# Substitutions in a minibinder against colicin E3

The target comes from colicin E3, a bacterial toxin that cleaves ribosomal RNA.

Target sequence: MSRAKPPANDNRTPVGTYIAAPLHLPAFPLAQRVRGKNTIPGGGLRQRWKSRSGTIYEWDYQHGRVEVYDRRGRHLGEFDPYTGARTKPANPHYQVEP

Starting binder, 81 residues: QEIRLGRYSEKEIEGAQIALEEARAELKAGGPLRNAKSVLALAERLGAPPELIREGRRAVASGDRRVVVEAYRRMVDYLSQ

This is the structural model for those sequences.
């Protein structure tokens, strides 16, 4: 279940601008939902998936895309979860705890 | 240059290649390919021709994970040419 909420003092955020995490990532069928590790603004944990090889996927609630990291937590890019299209290149300053 | 279906870009193939690499990694690690049906569904969604899809379905039914990964790889290769 997604925990993402609008900022606490901003009731003007419409539901449609917050994009809930899907159950599956059709472009990445081997990604399995797991417990997240990164907090999000307003509390809760960012939705995460992992493959058996250790690839990590984290949801971007603002854009409806996944940030993808290798098994060591190093960023591989941002991807569309439905088409698999890379939407942002790898950024070496982005990393996550595996 | 053009994806065979005319609507897939080079960037869309990049995600498919990540998924294929993960399927190969699962096979190499000796684990079961837990989502073999999902990999087949992805290949079908990517527009693989019916004969390749039939091969994929038979591969899933055989239980041979190497055959499933190879069928998926073949479909990604087809779409990327």
């Amino acid at each position: 279940m997604s925990r993402a909420k609008p900022p606490a003092n901003d009731n003007r955020t419409p539901v449609g601008t917050y994009i809930a995490a899907p159950l599956h990532l059709p472009a990445f069928p081997l990604a399995q939902r797991v417990r997240g590790k990164n907090t999000i603004p307003g509390g809760g944990l960012r939705q995460r998936w992992k493959s058996r090889s250790g690839t990590i996927y984290e949801w971007d609630y603002q854009h409806g895309r996944v940030e993808v990291y290798d098994r060591r937590g190093r960023h591989l890019g941002e991807f569309d979860p439905y088409t698999g299209a890379r939407t942002k290149p790898a950024n070496p300053h982005y990393q996550v705890e595996p | 240059q053009e994806i065979r279906l005319g609507r897939y870009s080079e960037k869309e193939i990049e995600g498919a290649q990540i998924a294929l690499e993960e399927a190969r990694a699962e096979l190499k690690a000796g684990g079961p390919l837990r989502n073999a049906k999902s990999v087949l569904a992805l290949a079908e969604r990517l527009g693989a021709p019916p004969e390749l899809i039939r091969e994929g379905r038979r591969a899933v039914a055989s239980g041979d994970r190497r055959v499933v990964v190879e069928a998926y790889r073949r479909m990604v290769d087809y779409l990327s040419q």

The target site includes a nonpolar loop from Pro26 to Leu30, a polar patch from Ser51 to Tyr57, and a stretch from Phe79 to Arg86. All structures and binding effects here are computed and await experimental testing. Each mutant is made from and compared with the current lead, initially the starting binder.

## A19E and R45E

Q: Binder Ala19, in helix 1, grazes target Ala27, Pro29 and Leu30. Binder Arg45, in helix 2, hydrogen-bonds to the target's Tyr82 backbone. Is predicted binding better with A19E and R45E?

A: No, far worse. No reliable complex emerges. Either carboxylate may be unwelcome, one beside nonpolar residues and the other facing backbone oxygens.

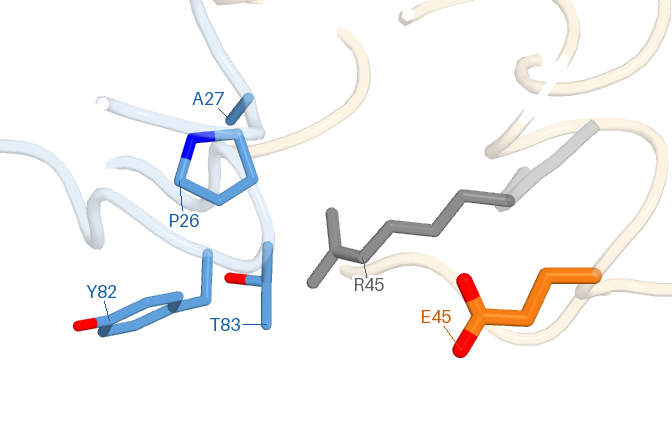
R45E overlaid on the earlier pose near Ala27 and Tyr82, with the old side chain gray, the new orange and target residues blue. Here and below, any dashes link polar atoms that lie close in one sampled model; the text counts only contacts that most of the models share.

## E26Q and G31K

Q: Binder Glu26, in helix 1, rests against target Leu30 and Arg52, while the binder's loop residue Gly31 brushes Arg52. Do E26Q and G31K raise, lower or preserve predicted binding?

A: They lower it sharply, leaving the pose uncertain. Losing an acid and adding a base near the positive arginine is plausibly unfavorable.

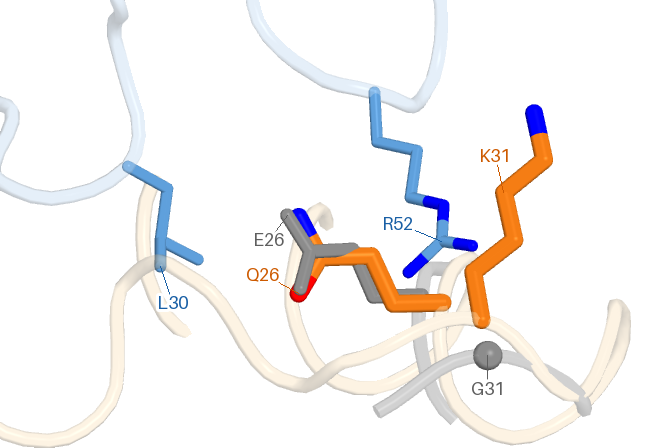
E26Q and G31K overlaid on the earlier pose near target Leu30 and Arg52.

## A19V

Q: Binder Ala19 scarcely reaches the target's nonpolar loop. In your opinion, does A19V push modelled affinity up or down?

A: Up, greatly. Valine nestles against target Phe28 and Pro29, its two extra carbons probably filling space that alanine leaves empty. This mutant becomes the current lead.

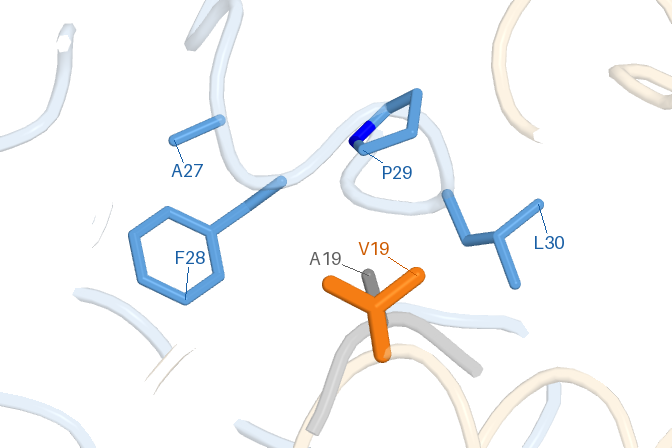
A19V beside target Ala27, Phe28, Pro29 and Leu30.

## E12Y and N35A

Q: Binder Glu12, in helix 1, touches target Thr83 and Ala85. Binder Asn35, in helix 2, meets target Pro29 and Leu30, hydrogen-bonding to the proline's backbone. Is predicted binding lost with E12Y and N35A?

A: No, much is gained, and both substitutions carry forward. Tyrosine keeps the same neighbors, while alanine has no lasting contact. Other contacts rearrange: binder Glu14 gains target Phe79, for example, and binder Val19 loses target Pro29. The ring may bury more surface, but neither substitution can be credited alone.

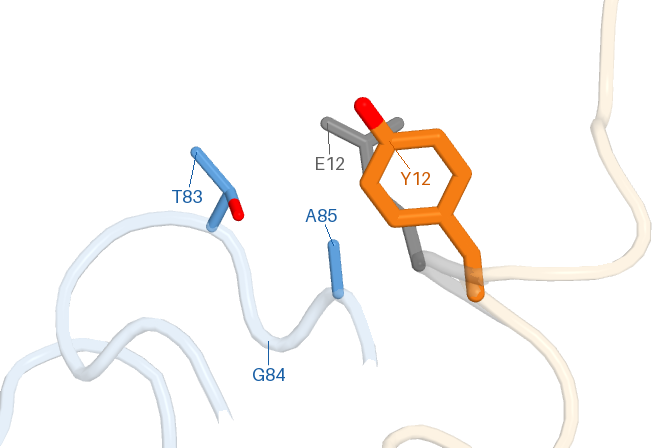
E12Y beside target Thr83, Gly84 and Ala85.

## E22H and R34W

Q: Binder Glu22, in helix 1, hydrogen-bonds to target Ser51 and Thr55. It and binder Arg34, in helix 2, touch target Leu30. Briefly: E22H plus R34W, and binding?

A: Severely impaired in the prediction, with no dependable pose. Histidine may fail to replace the carboxylate's hydrogen bonds, or tryptophan may be too bulky.

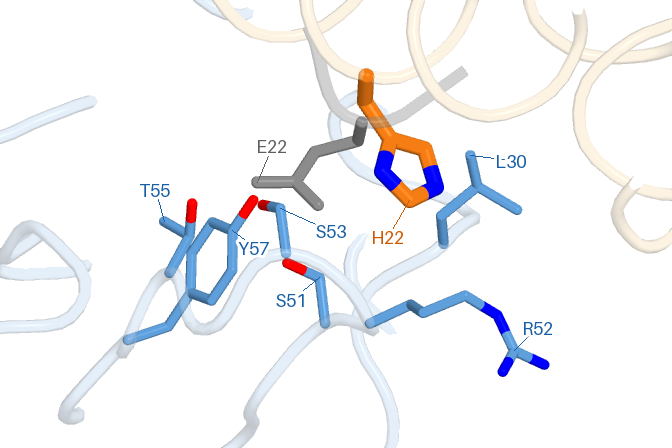
E22H overlaid on the earlier pose near target Ser51, Thr55 and Tyr57.

## V19L and R34F

Q: Binder Val19 touches target Phe28, and binder Arg34 touches target Leu30. Is binding expected to be better with V19L and R34F?

A: No, far worse. Leucine meets target Pro29 instead, phenylalanine finds no stable partner, and binder Ser38 and Arg45 lose contacts. The new shapes may dislodge helix 2.

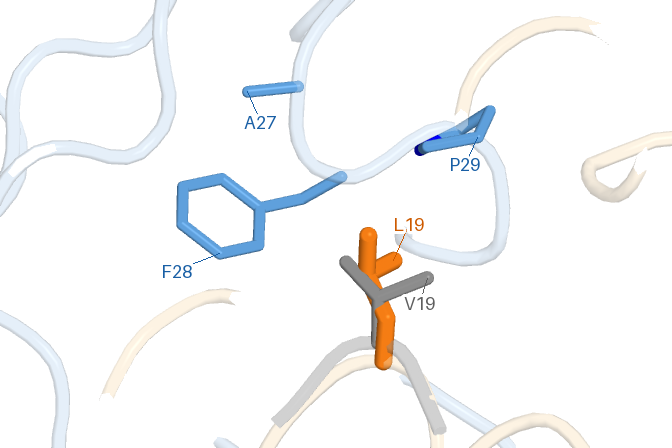
V19L beside target Ala27, Phe28 and Pro29.

## I3A and R45E

Q: Binder Ile3, in a loop, has no regular target partner. Binder Arg45 now touches target Ala27 and Thr83, hydrogen-bonding to the alanine's backbone. Indicate whether I3A with R45E raises, lowers or preserves computed binding.

A: It lowers it greatly, and the pose is unresolved. Both mutants containing R45E fare badly, suggesting that a hydrogen-bond donor matters here, though neither isolates it.

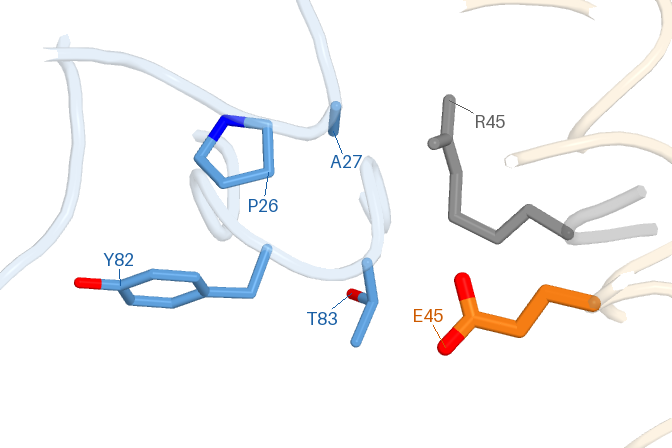
R45E overlaid on the earlier pose near target Pro26, Ala27, Tyr82 and Thr83.

## I13R and G31Q

Q: Neither binder Ile13, in helix 1, nor binder Gly31 consistently touches the target. Would you say I13R and G31Q push predicted affinity up or down?

A: Up, and this mutant becomes the current lead. The new arginine has no steady partner, and glutamine only skims target Arg52. Binder Ala25 gains contact with Arg52, and binder Arg45 adds a hydrogen bond to the target's Pro26 backbone, so the benefit may be indirect.

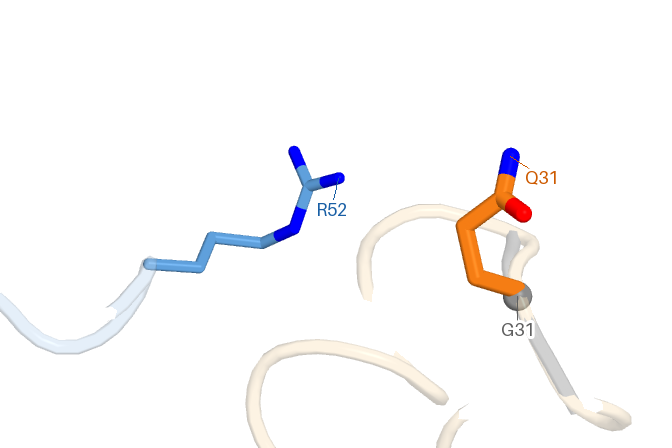
G31Q beside target Arg52.

## S38Q

Q: Binder Ser38, in helix 2, lies against target Leu30. Is binding lost with S38Q?

A: Yes, predicted binding declines. Glutamine reaches both target Pro29 and Leu30, so the contacts do not explain the drop. A long polar side chain may be costly to confine there.

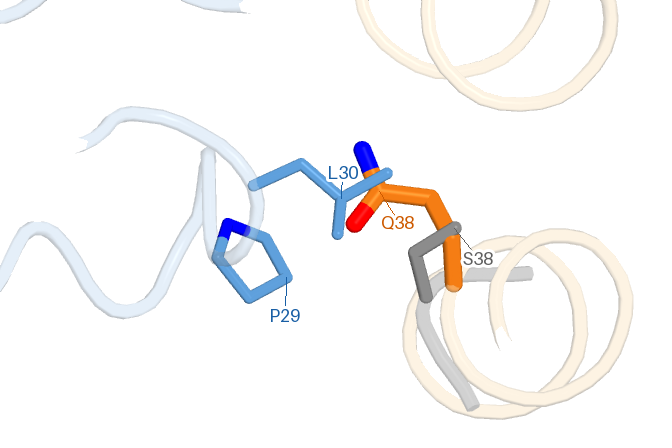
S38Q beside target Pro29 and Leu30.

## E22D

Q: Binder Glu22 touches target Leu30 and now hydrogen-bonds to target Ser51 and Tyr57. Briefly: E22D and binding?

A: Essentially no predicted effect, so the current lead stays. Aspartate adds hydrogen bonds to target Ser53 and Thr55, and binder Ile18 gains target Tyr57 and Val68. Either acid seems to suit these hydroxyl groups, and extra contacts need not mean improvement.

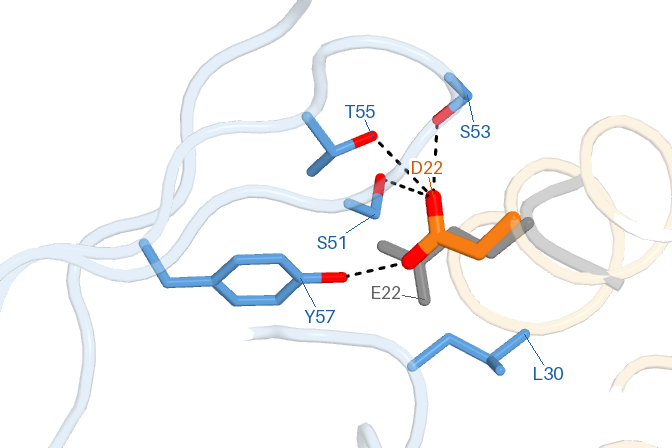
E22D among target Ser51, Ser53, Thr55 and Tyr57.

## K11L and E14W

Q: In helix 1, binder Lys11 touches target Ala85 and shares a backbone hydrogen bond with target Arg86. Binder Glu14 meets target Phe79 and forms a salt bridge with Arg86. Is modelled binding better with K11L and E14W?

A: No, about the same, and neither is kept. Leucine loses Ala85 but retains the backbone bond. Tryptophan lies against Phe79 and Arg86, perhaps offsetting the lost salt bridge.

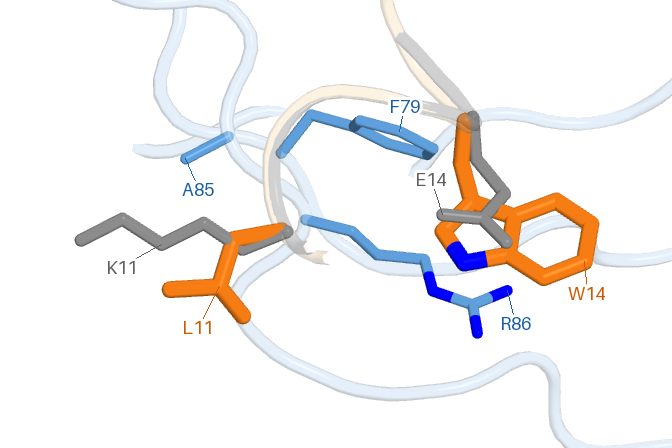
K11L and E14W beside target Phe79, Ala85 and Arg86.

## Y12F and E26G

Q: Binder Tyr12 touches target Thr83 and Ala85. Binder Glu26 meets target Leu30 and forms a salt bridge with target Arg52. Do Y12F and E26G raise, lower or preserve predicted binding?

A: They lower it. Phenylalanine keeps tyrosine's partners, but glycine gives up Leu30 and the salt bridge, making it the likelier cause. Binder Arg45 also loses its bond to target Pro26.

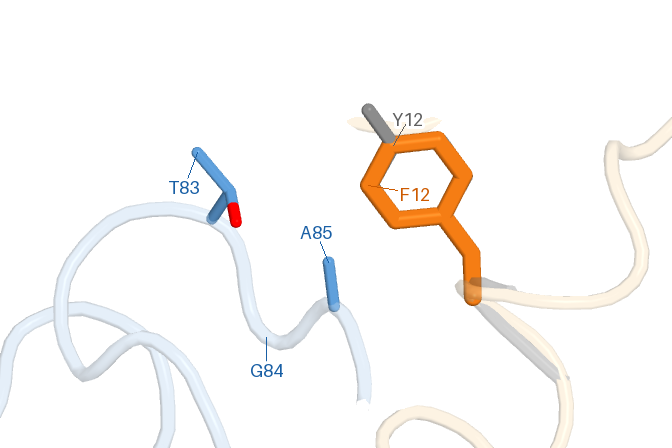
Y12F beside target Thr83, Gly84 and Ala85.

## A25S

Q: Binder Ala25, in helix 1, sits against target Arg52 and Ser53. In your view, does A25S push computed affinity up or down?

A: Neither direction, it seems, and alanine stays. Serine retains only Ser53, and binder Arg45 loses its bond to target Pro26, suggesting that these lost contacts are not decisive.

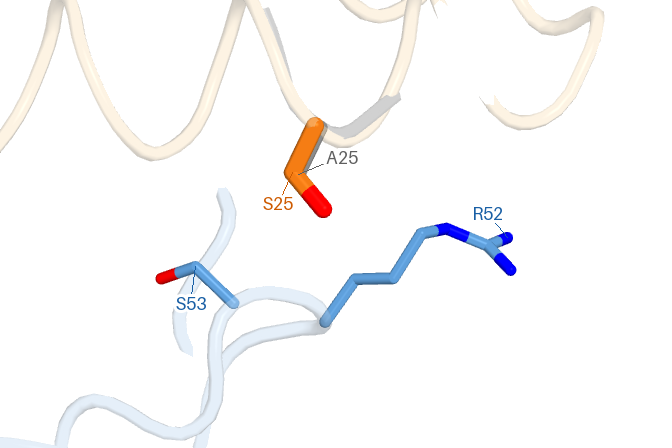
A25S beside target Arg52 and Ser53.

## R34M and S38D

Q: Binder Arg34 and Ser38 both touch target Leu30, with Arg34 near the likewise positive target Arg52. Is binding lost with R34M and S38D?

A: Yes, predicted binding falls steeply. Methionine makes no persistent contact, aspartate stays against Leu30, and binder Ala25 loses Arg52. Placing a carboxylate against leucine, or losing the arginine's packing, may outweigh any relief of repulsion.

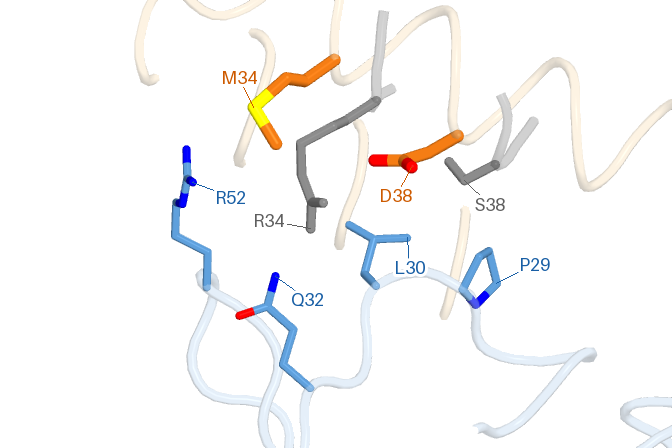
R34M and S38D near target Pro29, Leu30, Gln32 and Arg52.

## S38V

Q: Binder Ser38 still adjoins target Leu30. Briefly: S38V and binding?

A: Little predicted change, so serine stays. Valine touches target Pro29 and Leu30, while binder Arg45 trades the target's Pro26 backbone for that of Thr83. Binder position 38 appears to accept compact, uncharged side chains.

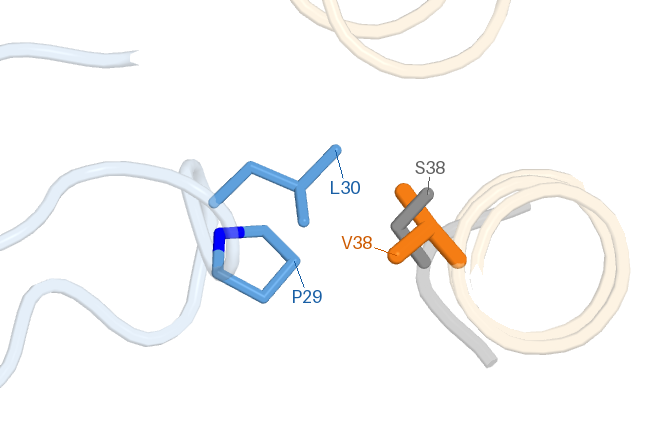
S38V beside target Pro29 and Leu30.

## A23S and E26K

Q: Binder Ala23, in helix 1, grazes target Leu30. Binder Glu26 touches that leucine and pairs with target Arg52. Is predicted binding better with A23S and E26K?

A: No, far worse. Serine remains marginal, while lysine keeps Leu30 but loses Arg52. Charge reversal is the probable cause, consistent with the other mutants lacking Glu26, though each carries a second substitution.

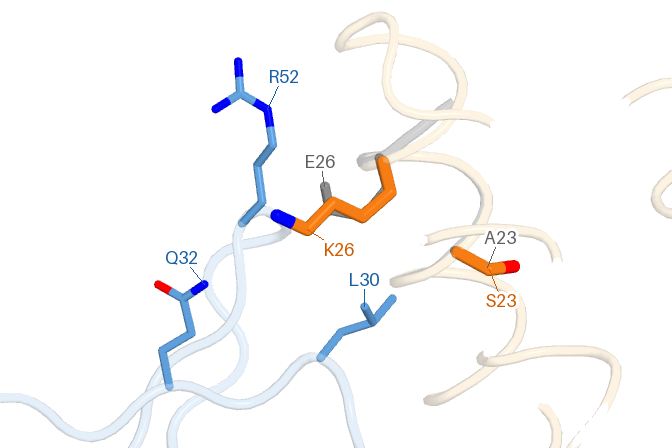
A23S and E26K near target Leu30, Gln32 and Arg52.

## The overall design and the target's preferences

The best design carries E12Y, I13R, A19V, G31Q and N35A, and is predicted to bind far better than the starting binder.

Its sequence: QEIRLGRYSEKYREGAQIVLEEARAELKAGQPLRAAKSVLALAERLGAPPELIREGRRAVASGDRRVVVEAYRRMVDYLSQ

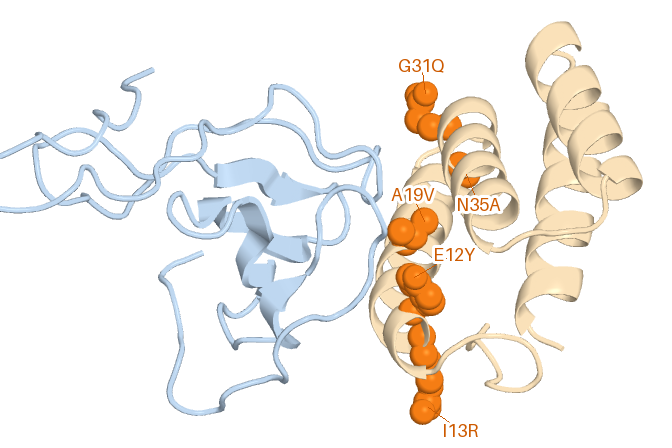
The final complex, with the target pale blue, the binder pale orange and the substituted side chains as orange spheres.

On binder helix 1, the predictions favor nonpolar packing against target Phe28 by Ile18 and Val19, with valine the only individually isolated gain. They favor either acid at binder position 22 for the target's hydroxyls, and glutamate at 26 for target Arg52. Binder Tyr12 is favored together with Ala35, while positions 11 and 14 tolerate a nonpolar pair that keeps contact with target Arg86.

On binder helix 2, they favor arginine at 34 and serine or valine at 38 against target Leu30, with arginine at 45 donating hydrogen bonds to the target backbone.

They disfavor glutamine at binder position 38. With less certainty, because the substitutions come in pairs, they also argue against acids at 19, 38 and 45, leucine at 19, histidine at 22, aromatic rings at 34, and removing the negative charge at 26.